Q: How does an antibody grip a site where exposed aromatic rings sit among charged side chains, many on loops? The target is a bacterial MmcQ/YjbR family DNA-binding protein.

Target: MADADMLRSLALSLEGASEAPHFDRAAFKVRRIFATLAADGLTANFKFAPDEQQFKCEMLPHAFSPVQNAWGRQGWTTAVLSELEEADLRDALETAWRHALPGRRRT

Starting antibody Fv: VH: QVQLQQSGPRLVRPSQTLSLTCAISGDSVSNDAYAWNWIRQSPSRGLEWLGYTRYDGRWKNDYAVSVKSRITVNPDTSRNQFTLQLNSVTPEDTALYYCARLPFDMYFDYWGQGTLVTVSS VL: QSALTQPASVSGSPGQSITISCTGTSSEVGNLYFVSWYQQHPDKAPKVLLYYDDERPSGVSSRFSGSKSGNTASLTISGLQAEDQADYHCSSVIDKSPTVFGGGTKLTVL

Here is the predicted structure of the unmutated complex.
């Protein structure tokens, strides 16, 4: 089962990824933030495309749920880390990281 | 559409409490996408972030170390506003005070009009 | 005392390019995260020009560009115009604070 240390290790293994403070959370970014870790280490947020968010929330409904505001409608999704296997966490991080790559905003 | 309208006294005596209000239109102080900040500006210090309040399941605050012992930032959901209280002021607290909204992207997108506060006896 | 150092002033002629630097003042500042730049005309509130180091909000001219390398961020203004004469402020998230500002730079267009 996943935890905060595993999330941090896997996130920072992604090419170009770094950690930055964002309010009281840890944020993981390449150009844009693709994931955040709550201060208590129990939950994380991931930026998915809407169809990817829907798929994960349907397939793993105990682990994933949309953030309950306008950010959730834009793909931000909360995961309960203790409800994720390592493979699911790795997939979530890679999926979110791919959407945050610089090519989207390069002129 | 989002507007921040400031109010409060412009003259405060040393040792008293400076109190300012920022009224919000076009958004809600309880909108959890944003933090609600106070920033001040003086010729000697430039822009100086003071602190914020934000709602994230519960009300959270953070304050600059330089004022942390004297500052409080409070939301008022019934009036859709937030306040600055700075205790035990000195002439060093004389500045132009701004309120400002801070979104996820970490830049101040809307600012109040500014309130010049003078601390003098 | 600002956590971020900017030159006090810079100048340029219309049509030229200038660069304004923003550097962490000590090892205790650490890394600069989420650098933003603000333009401030006299008697006005600051207005954002750049965020996330080099992103422009909608409505900001492409004459404004940003970069960050190490502990230094830079704002470049190309094709200087008279209306660019203003104060310019950088800001950053740092490990110890959600926001710190630079001391400000006065740009004069000659």

A: It has to cover the rings while accommodating the charges. All structures and outcomes here are computed, not measured. H: and L: mark the binder's heavy and light chains, and target residues have no prefix. Numbering is sequential along each chain.

Q: Suppose the first step introduces H:Ala33→Ile in CDR-H1 and H:Met106→Leu in CDR-H3. What happens to binding?

A: It is predicted to weaken greatly. Originally H:Ala33 touches Trp71, and H:Met106 lies against His22 and Phe23. The variant has no reliable pose, so contacts cannot explain the loss.

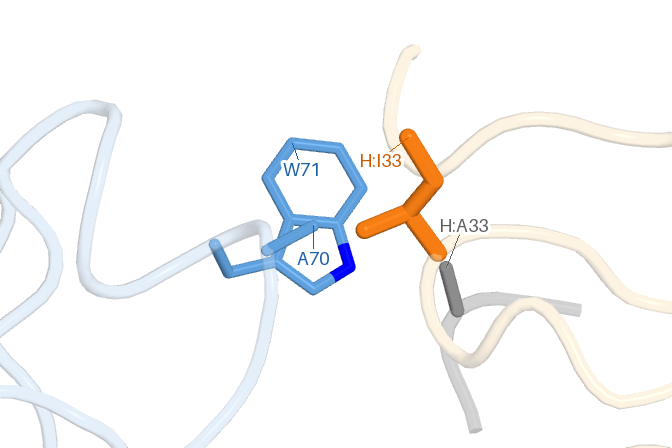
H:Ala33→Ile near Ala70 and Trp71, with the old side chain gray, the new orange and target residues blue. Only one of the repeated predictions is pictured each time, with dashes for its possible hydrogen bonds; the description keeps to bonds found in a majority of the models.

Q: Would H:Asp32→Asn, H:Tyr52→Val and H:Asp105→Trp, one per heavy loop, give a firmer hold?

A: No, a much looser one is predicted. H:Asn32 keeps the hydrogen bond to Asn69, but H:Val52 only grazes Phe23, where tyrosine rested, and H:Trp105 finds no steady partner. Despite new contacts elsewhere, H:Ala35 loses Phe23 and H:Phe104 loses His22, so uncovering those rings may be the cost.

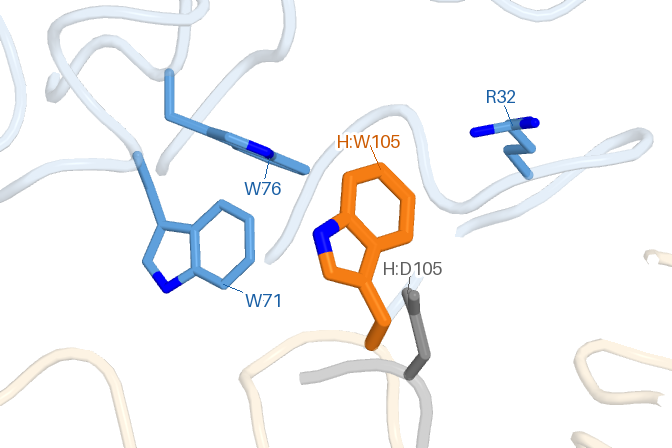
H:Asp105→Trp with Arg32, Trp71 and Trp76.

Q: Do H:Asp56→Tyr and H:Phe104→Leu improve or worsen binding?

A: They sharply worsen predicted binding, leaving no dependable pose. H:Phe104 in CDR-H3 nestles among His22, Ile33, Trp71 and Trp76. Losing its ring plausibly outweighs any relief of repulsion between H:Asp56 and Asp24.

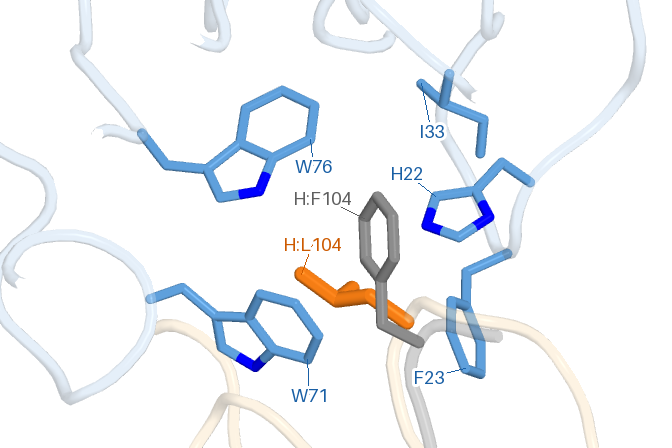
H:Phe104→Leu among His22, Ile33, Trp71 and Trp76.

Q: What if the substitutions are H:Asp32→His and H:Phe104→Ile?

A: Modelled binding falls steeply, and the pose is uncertain. The aspartate that bonds to Asn69 is gone, and branched isoleucine may fit poorly where a flat ring met aromatic neighbours.

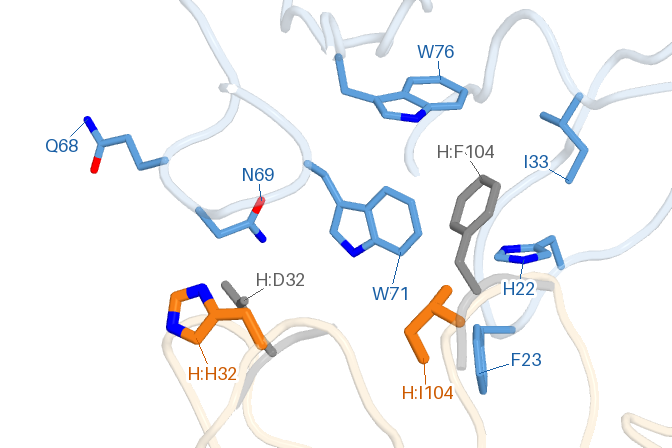
H:Phe104→Ile and H:Asp32→His, overlaid on the earlier pose, near His22, Asn69 and Trp71.

Q: Would H:Met106→Tyr with L:Tyr33→Leu, in CDR-L1, hold more firmly?

A: No, less firmly in the model. H:Tyr106 retains His22 and Phe23 and adds a hydrogen bond to the Phe23 backbone, while L:Asp53 gains a salt bridge to Lys29. However, L:Leu33 keeps Ala20 but loses Pro21. Proline stacks well on aromatic rings, so that loss may matter.

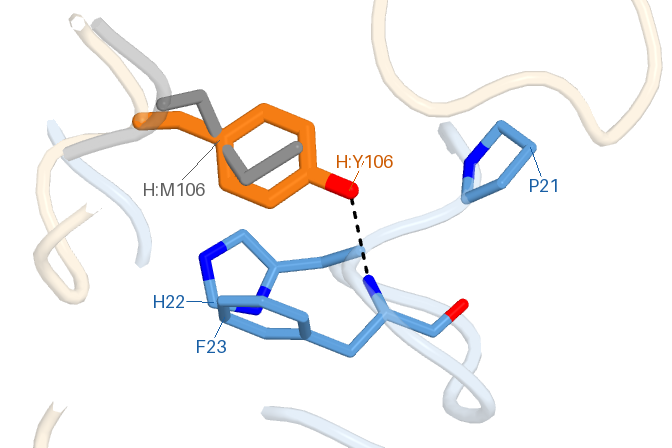
H:Met106→Tyr beside Pro21, His22 and Phe23.

Q: Do H:Arg54→Ile and H:Phe104→Thr help or hurt?

A: They are predicted to hurt badly, and no clear pose emerges. H:Arg54 in CDR-H2 normally lies against Phe23, and small, polar threonine seems ill suited to the hydrophobic pocket around H:Phe104.

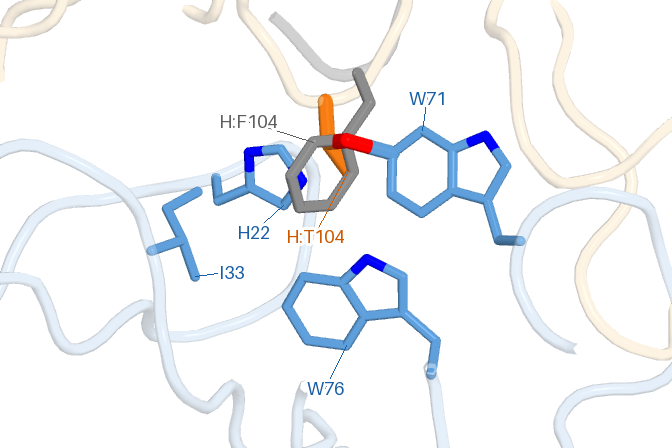
H:Phe104→Thr among His22, Ile33, Trp71 and Trp76.

Q: Suppose H:Arg58→Ser, L:Tyr33→Asn and L:Phe34→Leu come together. What follows?

A: Predicted binding is much weaker, with no settled placement. H:Arg58 has no stable contact to lose, but the two CDR-L1 rings together cover Ala20, Pro21, His22, Lys29 and Ile33. Their removal is the likelier cause.

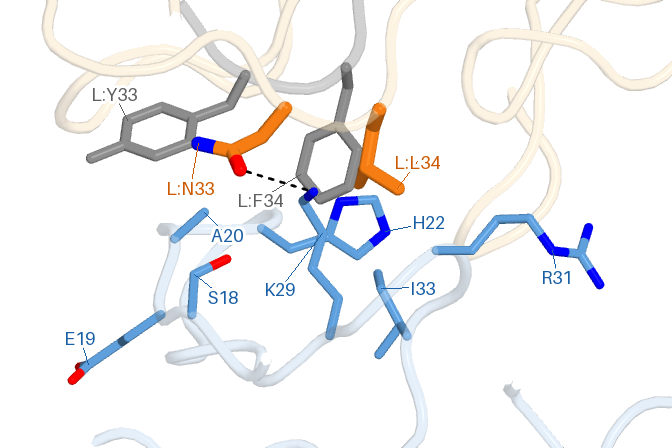
L:Phe34→Leu and L:Tyr33→Asn near Ala20, His22, Lys29 and Ile33.

Q: Would H:Met106→Ile with L:Tyr33→Asn tighten the grip?

A: No, it is expected to loosen. H:Ile106 reaches His22 but no longer Phe23, and L:Asn33 trades Pro21 for Lys29. H:Ala33 also leaves Trp71, and H:Asp32 shifts its hydrogen bond from Asn69 to the Ala70 backbone. Reduced nonpolar contact may be responsible.

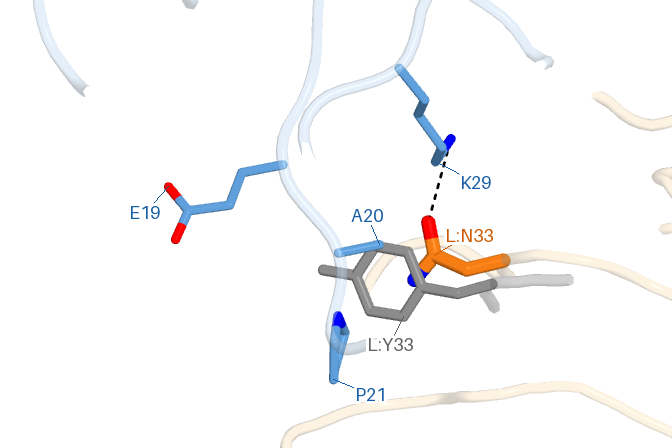
L:Tyr33→Asn beside Ala20, Pro21 and Lys29.

Q: Is binding better or worse with H:Arg54→Ser, H:Lys60→Gln and H:Phe104→Trp?

A: Far worse by prediction, so the starting design remains the current lead. Tryptophan may crowd the pocket, but the arginine against Phe23 and the lysine paired with Asp24 also disappear. No trustworthy pose separates these possibilities.

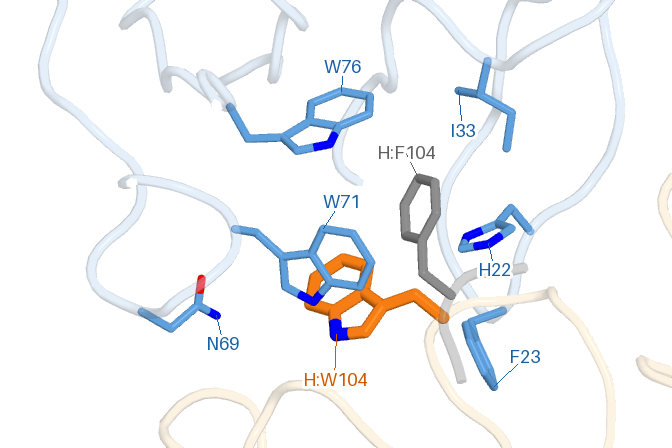
H:Phe104→Trp, overlaid on the earlier pose, among His22, Ile33, Trp71 and Trp76.

Q: What happens with L:Glu28→Asp and L:Glu55→Phe?

A: Binding is expected to improve, and both enter the current lead. In CDR-L2, a salt bridge to Arg31 gives way to a ring lying against Arg31 and Arg32. Arginine's flat tip and long aliphatic stem suit aromatic partners. L:28 makes no steady contact either way, so phenylalanine is the likelier contributor, though its effect is not isolated.

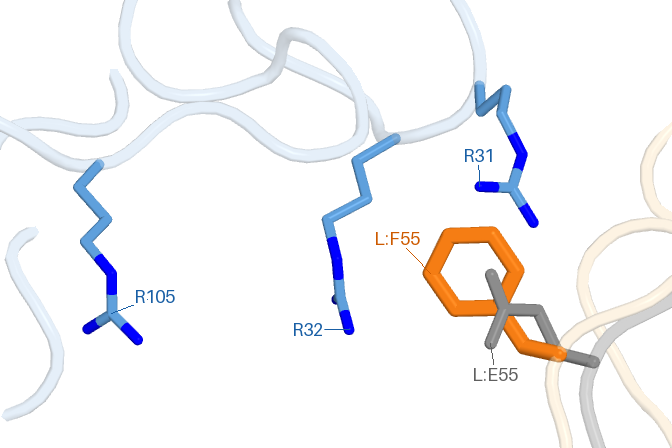
L:Glu55→Phe with Arg31, Arg32 and Arg105.

Q: Would that lead hold more firmly with H:Arg54→Tyr, H:Met106→Asn and L:Phe55→Glu?

A: No, far less firmly, the prediction suggests, and its placement is unresolved. The ring against the arginines is removed while two partners of Phe23 change, one to a short, polar side chain that may cover it poorly.

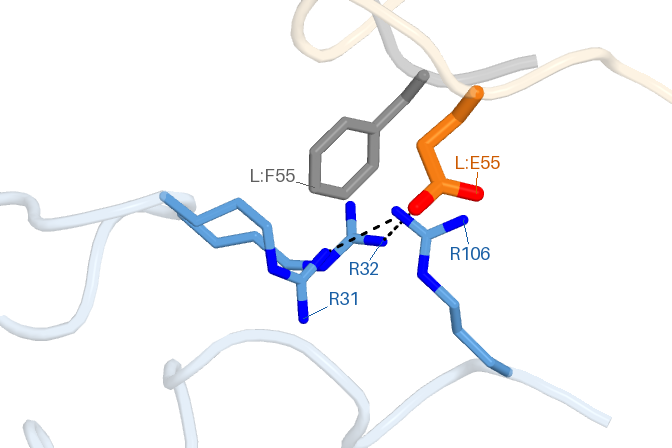
L:Phe55→Glu with Arg31, Arg32 and Arg106.

Q: Do H:Asp32→Trp and H:Arg54→Val strengthen or weaken binding?

A: They weaken modelled binding severely, with no credible pose. Tryptophan may be too bulky beside Asn69, and valine too short to replace arginine against Phe23.

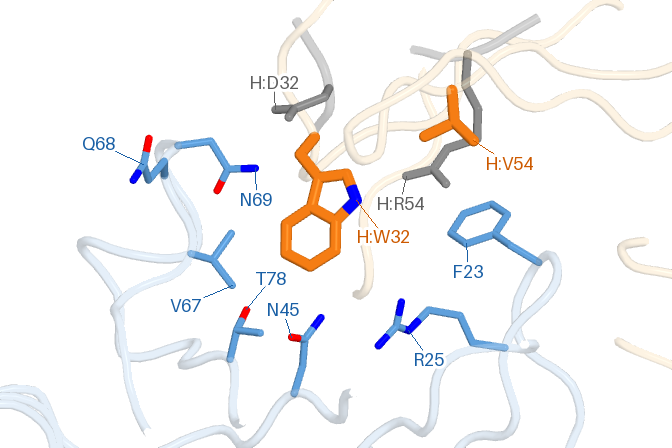
H:Asp32→Trp and H:Arg54→Val with Phe23, Gln68 and Asn69.

Q: Suppose the step is H:Asp105→Glu, H:Met106→Leu and, in CDR-L3, L:Ile94→Thr. What then?

A: Predicted binding improves, and all three join the current lead. H:Leu106 meets His22 and Phe23 as methionine did, H:105 still lacks a steady partner, and L:94 still only brushes Pro21. These unchanged contacts do not explain the gain.

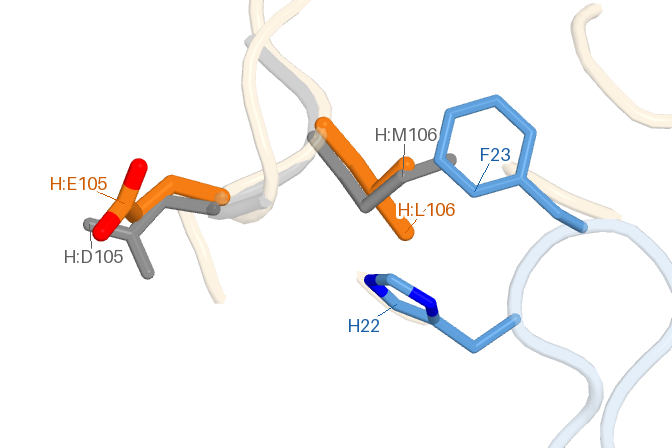
H:Met106→Leu and H:Asp105→Glu with His22 and Phe23.

Q: Would H:Asp32→Thr, H:Arg54→Val and L:Phe55→Lys bind more tightly?

A: No, the expected hold is far weaker, and the pose is unclear. Partners of Asn69 and Phe23 are replaced, and lysine brings positive charge where Arg31 and Arg32 could repel it.

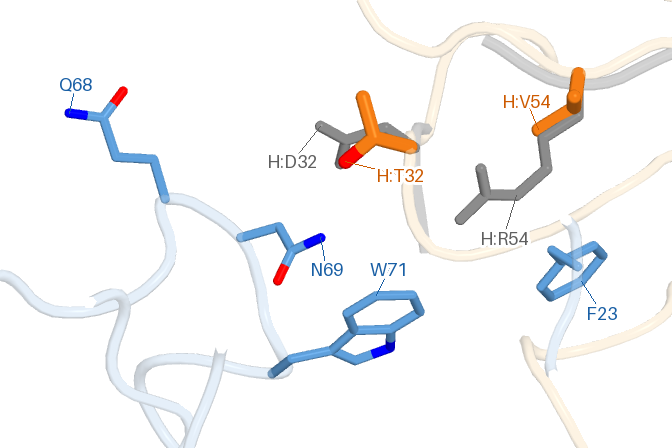
H:Asp32→Thr and H:Arg54→Val, overlaid on the earlier pose, near Phe23, Asn69 and Trp71.

Q: Do H:Tyr52→Trp, H:Leu106→Phe and L:Thr94→Ser improve or worsen things?

A: They greatly worsen computed binding. Both enlarged residues still meet Phe23, H:Phe106 keeps His22, and L:Ser94 still skims Pro21. Crowding is conceivable, but the contacts reveal no cause.

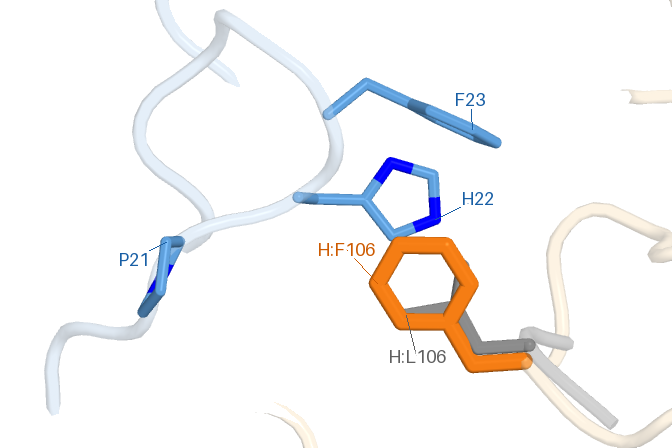
H:Leu106→Phe beside Pro21, His22 and Phe23.

Q: What would H:Arg54→Trp, L:Asp54→Tyr and L:Phe55→Gln do?

A: They are expected to weaken binding greatly. The antibody docks differently: H:Trp54 meets Trp71 and Gln74 instead of Phe23, while L:Tyr54 and L:Gln55 hydrogen-bond to Asp40 and Arg25 respectively. Losing L:Asp54's salt bridge to Arg31 and the neighbouring ring may unmoor CDR-L2.

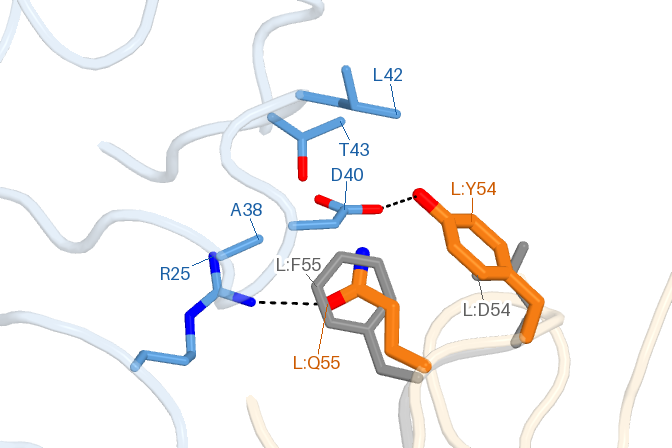
L:Phe55→Gln and L:Asp54→Tyr near Arg25 and Asp40, with the earlier binder overlaid on the variant's pose.

Q: Would H:Arg54→Ser, H:Asp56→Asn and L:Phe34→Ser hold more firmly?

A: No, much less firmly by prediction, with no convincing pose. Asparagine removes a negative charge near Asp24, but the serines probably leave gaps at Phe23 and over Ala20, Lys29 and Ile33.

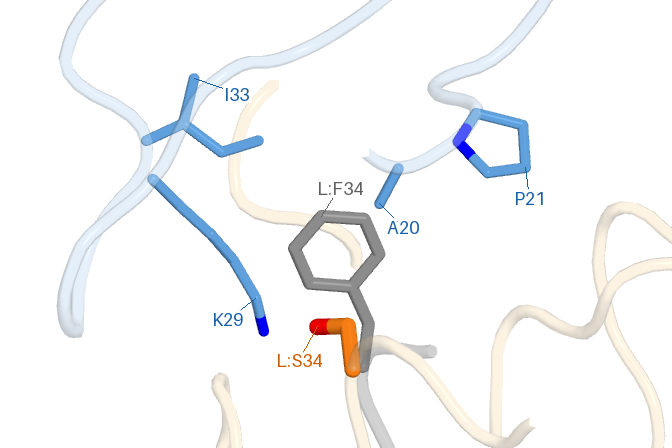
L:Phe34→Ser near Ala20, Pro21, Lys29 and Ile33.

Q: Do H:Ala33→Ile, H:Gly57→Ser and L:Pro57→Ile help or hurt?

A: They help predicted binding and are kept. Alanine touched only Trp71, whereas H:Ile33 also reaches Asn69 and Ala70. Neither position 57 has a steady contact before or after, so the broader packing is a plausible, unproven cause. H:Ile33 and H:Leu106 fared badly together in the first step, so their value apparently depends on the surrounding sequence.

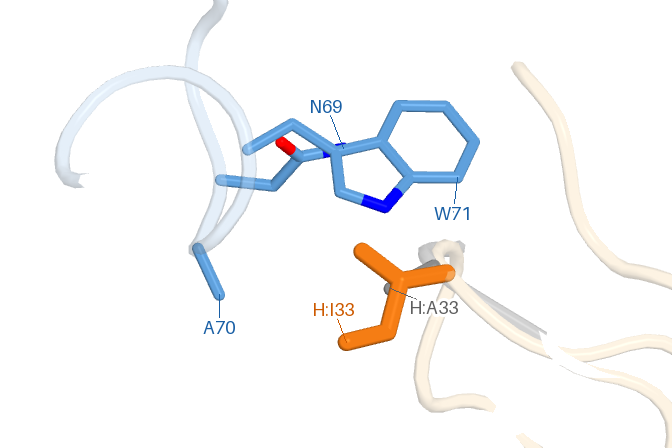
H:Ala33→Ile beside Asn69, Ala70 and Trp71.

Q: Which design is best overall?

A: This last one, with a confidently modelled interface and far better predicted binding than the start. It carries H:Ile33, H:Ser57, H:Glu105, H:Leu106, L:Asp28, L:Phe55, L:Ile57 and L:Thr94.

Its sequence: VH: QVQLQQSGPRLVRPSQTLSLTCAISGDSVSNDIYAWNWIRQSPSRGLEWLGYTRYDSRWKNDYAVSVKSRITVNPDTSRNQFTLQLNSVTPEDTALYYCARLPFELYFDYWGQGTLVTVSS VL: QSALTQPASVSGSPGQSITISCTGTSSDVGNLYFVSWYQQHPDKAPKVLLYYDDFRISGVSSRFSGSKSGNTASLTISGLQAEDQADYHCSSVTDKSPTVFGGGTKLTVL

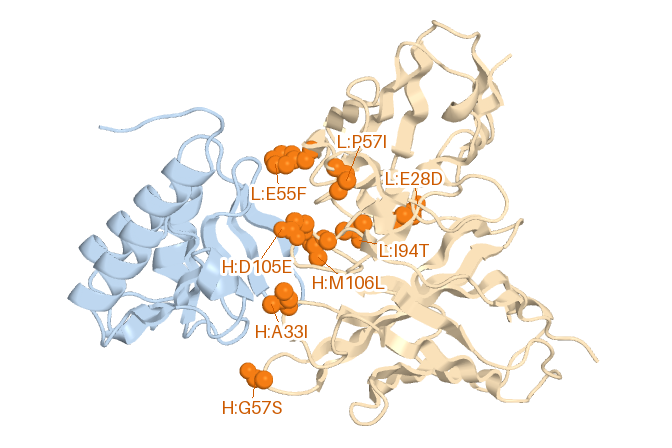
The final complex, with the target pale blue, the binder pale orange and side chains that differ from the start as orange spheres.

Q: What does this target want from a binder?

A: The predictions favor a closely fitted hydrophobic centre: H:Phe104 among His22, Ile33, Trp71 and Trp76, with a backbone hydrogen bond to His22, and H:Ala35, H:Tyr52, H:Arg54, H:Leu102 and H:Leu106 around Phe23. They favor aromatics at L:33 and L:34 over the strands bearing Ala20, Pro21 and Lys29, and at L:55 against Arg31 and Arg32. In the final setting, isoleucine at H:33 suits the Trp71 patch. Polar pairs complete the interface: H:Asp32 with Asn69, H:Lys60 with Asp24, and L:Asp54 with Arg31.

They disfavor replacing H:Phe104 or H:Arg54, stripping the CDR-L1 rings, enlarging H:52 and H:106 together, or making L:55 polar or charged. Because every step combines substitutions, these preferences are inferences about individual positions.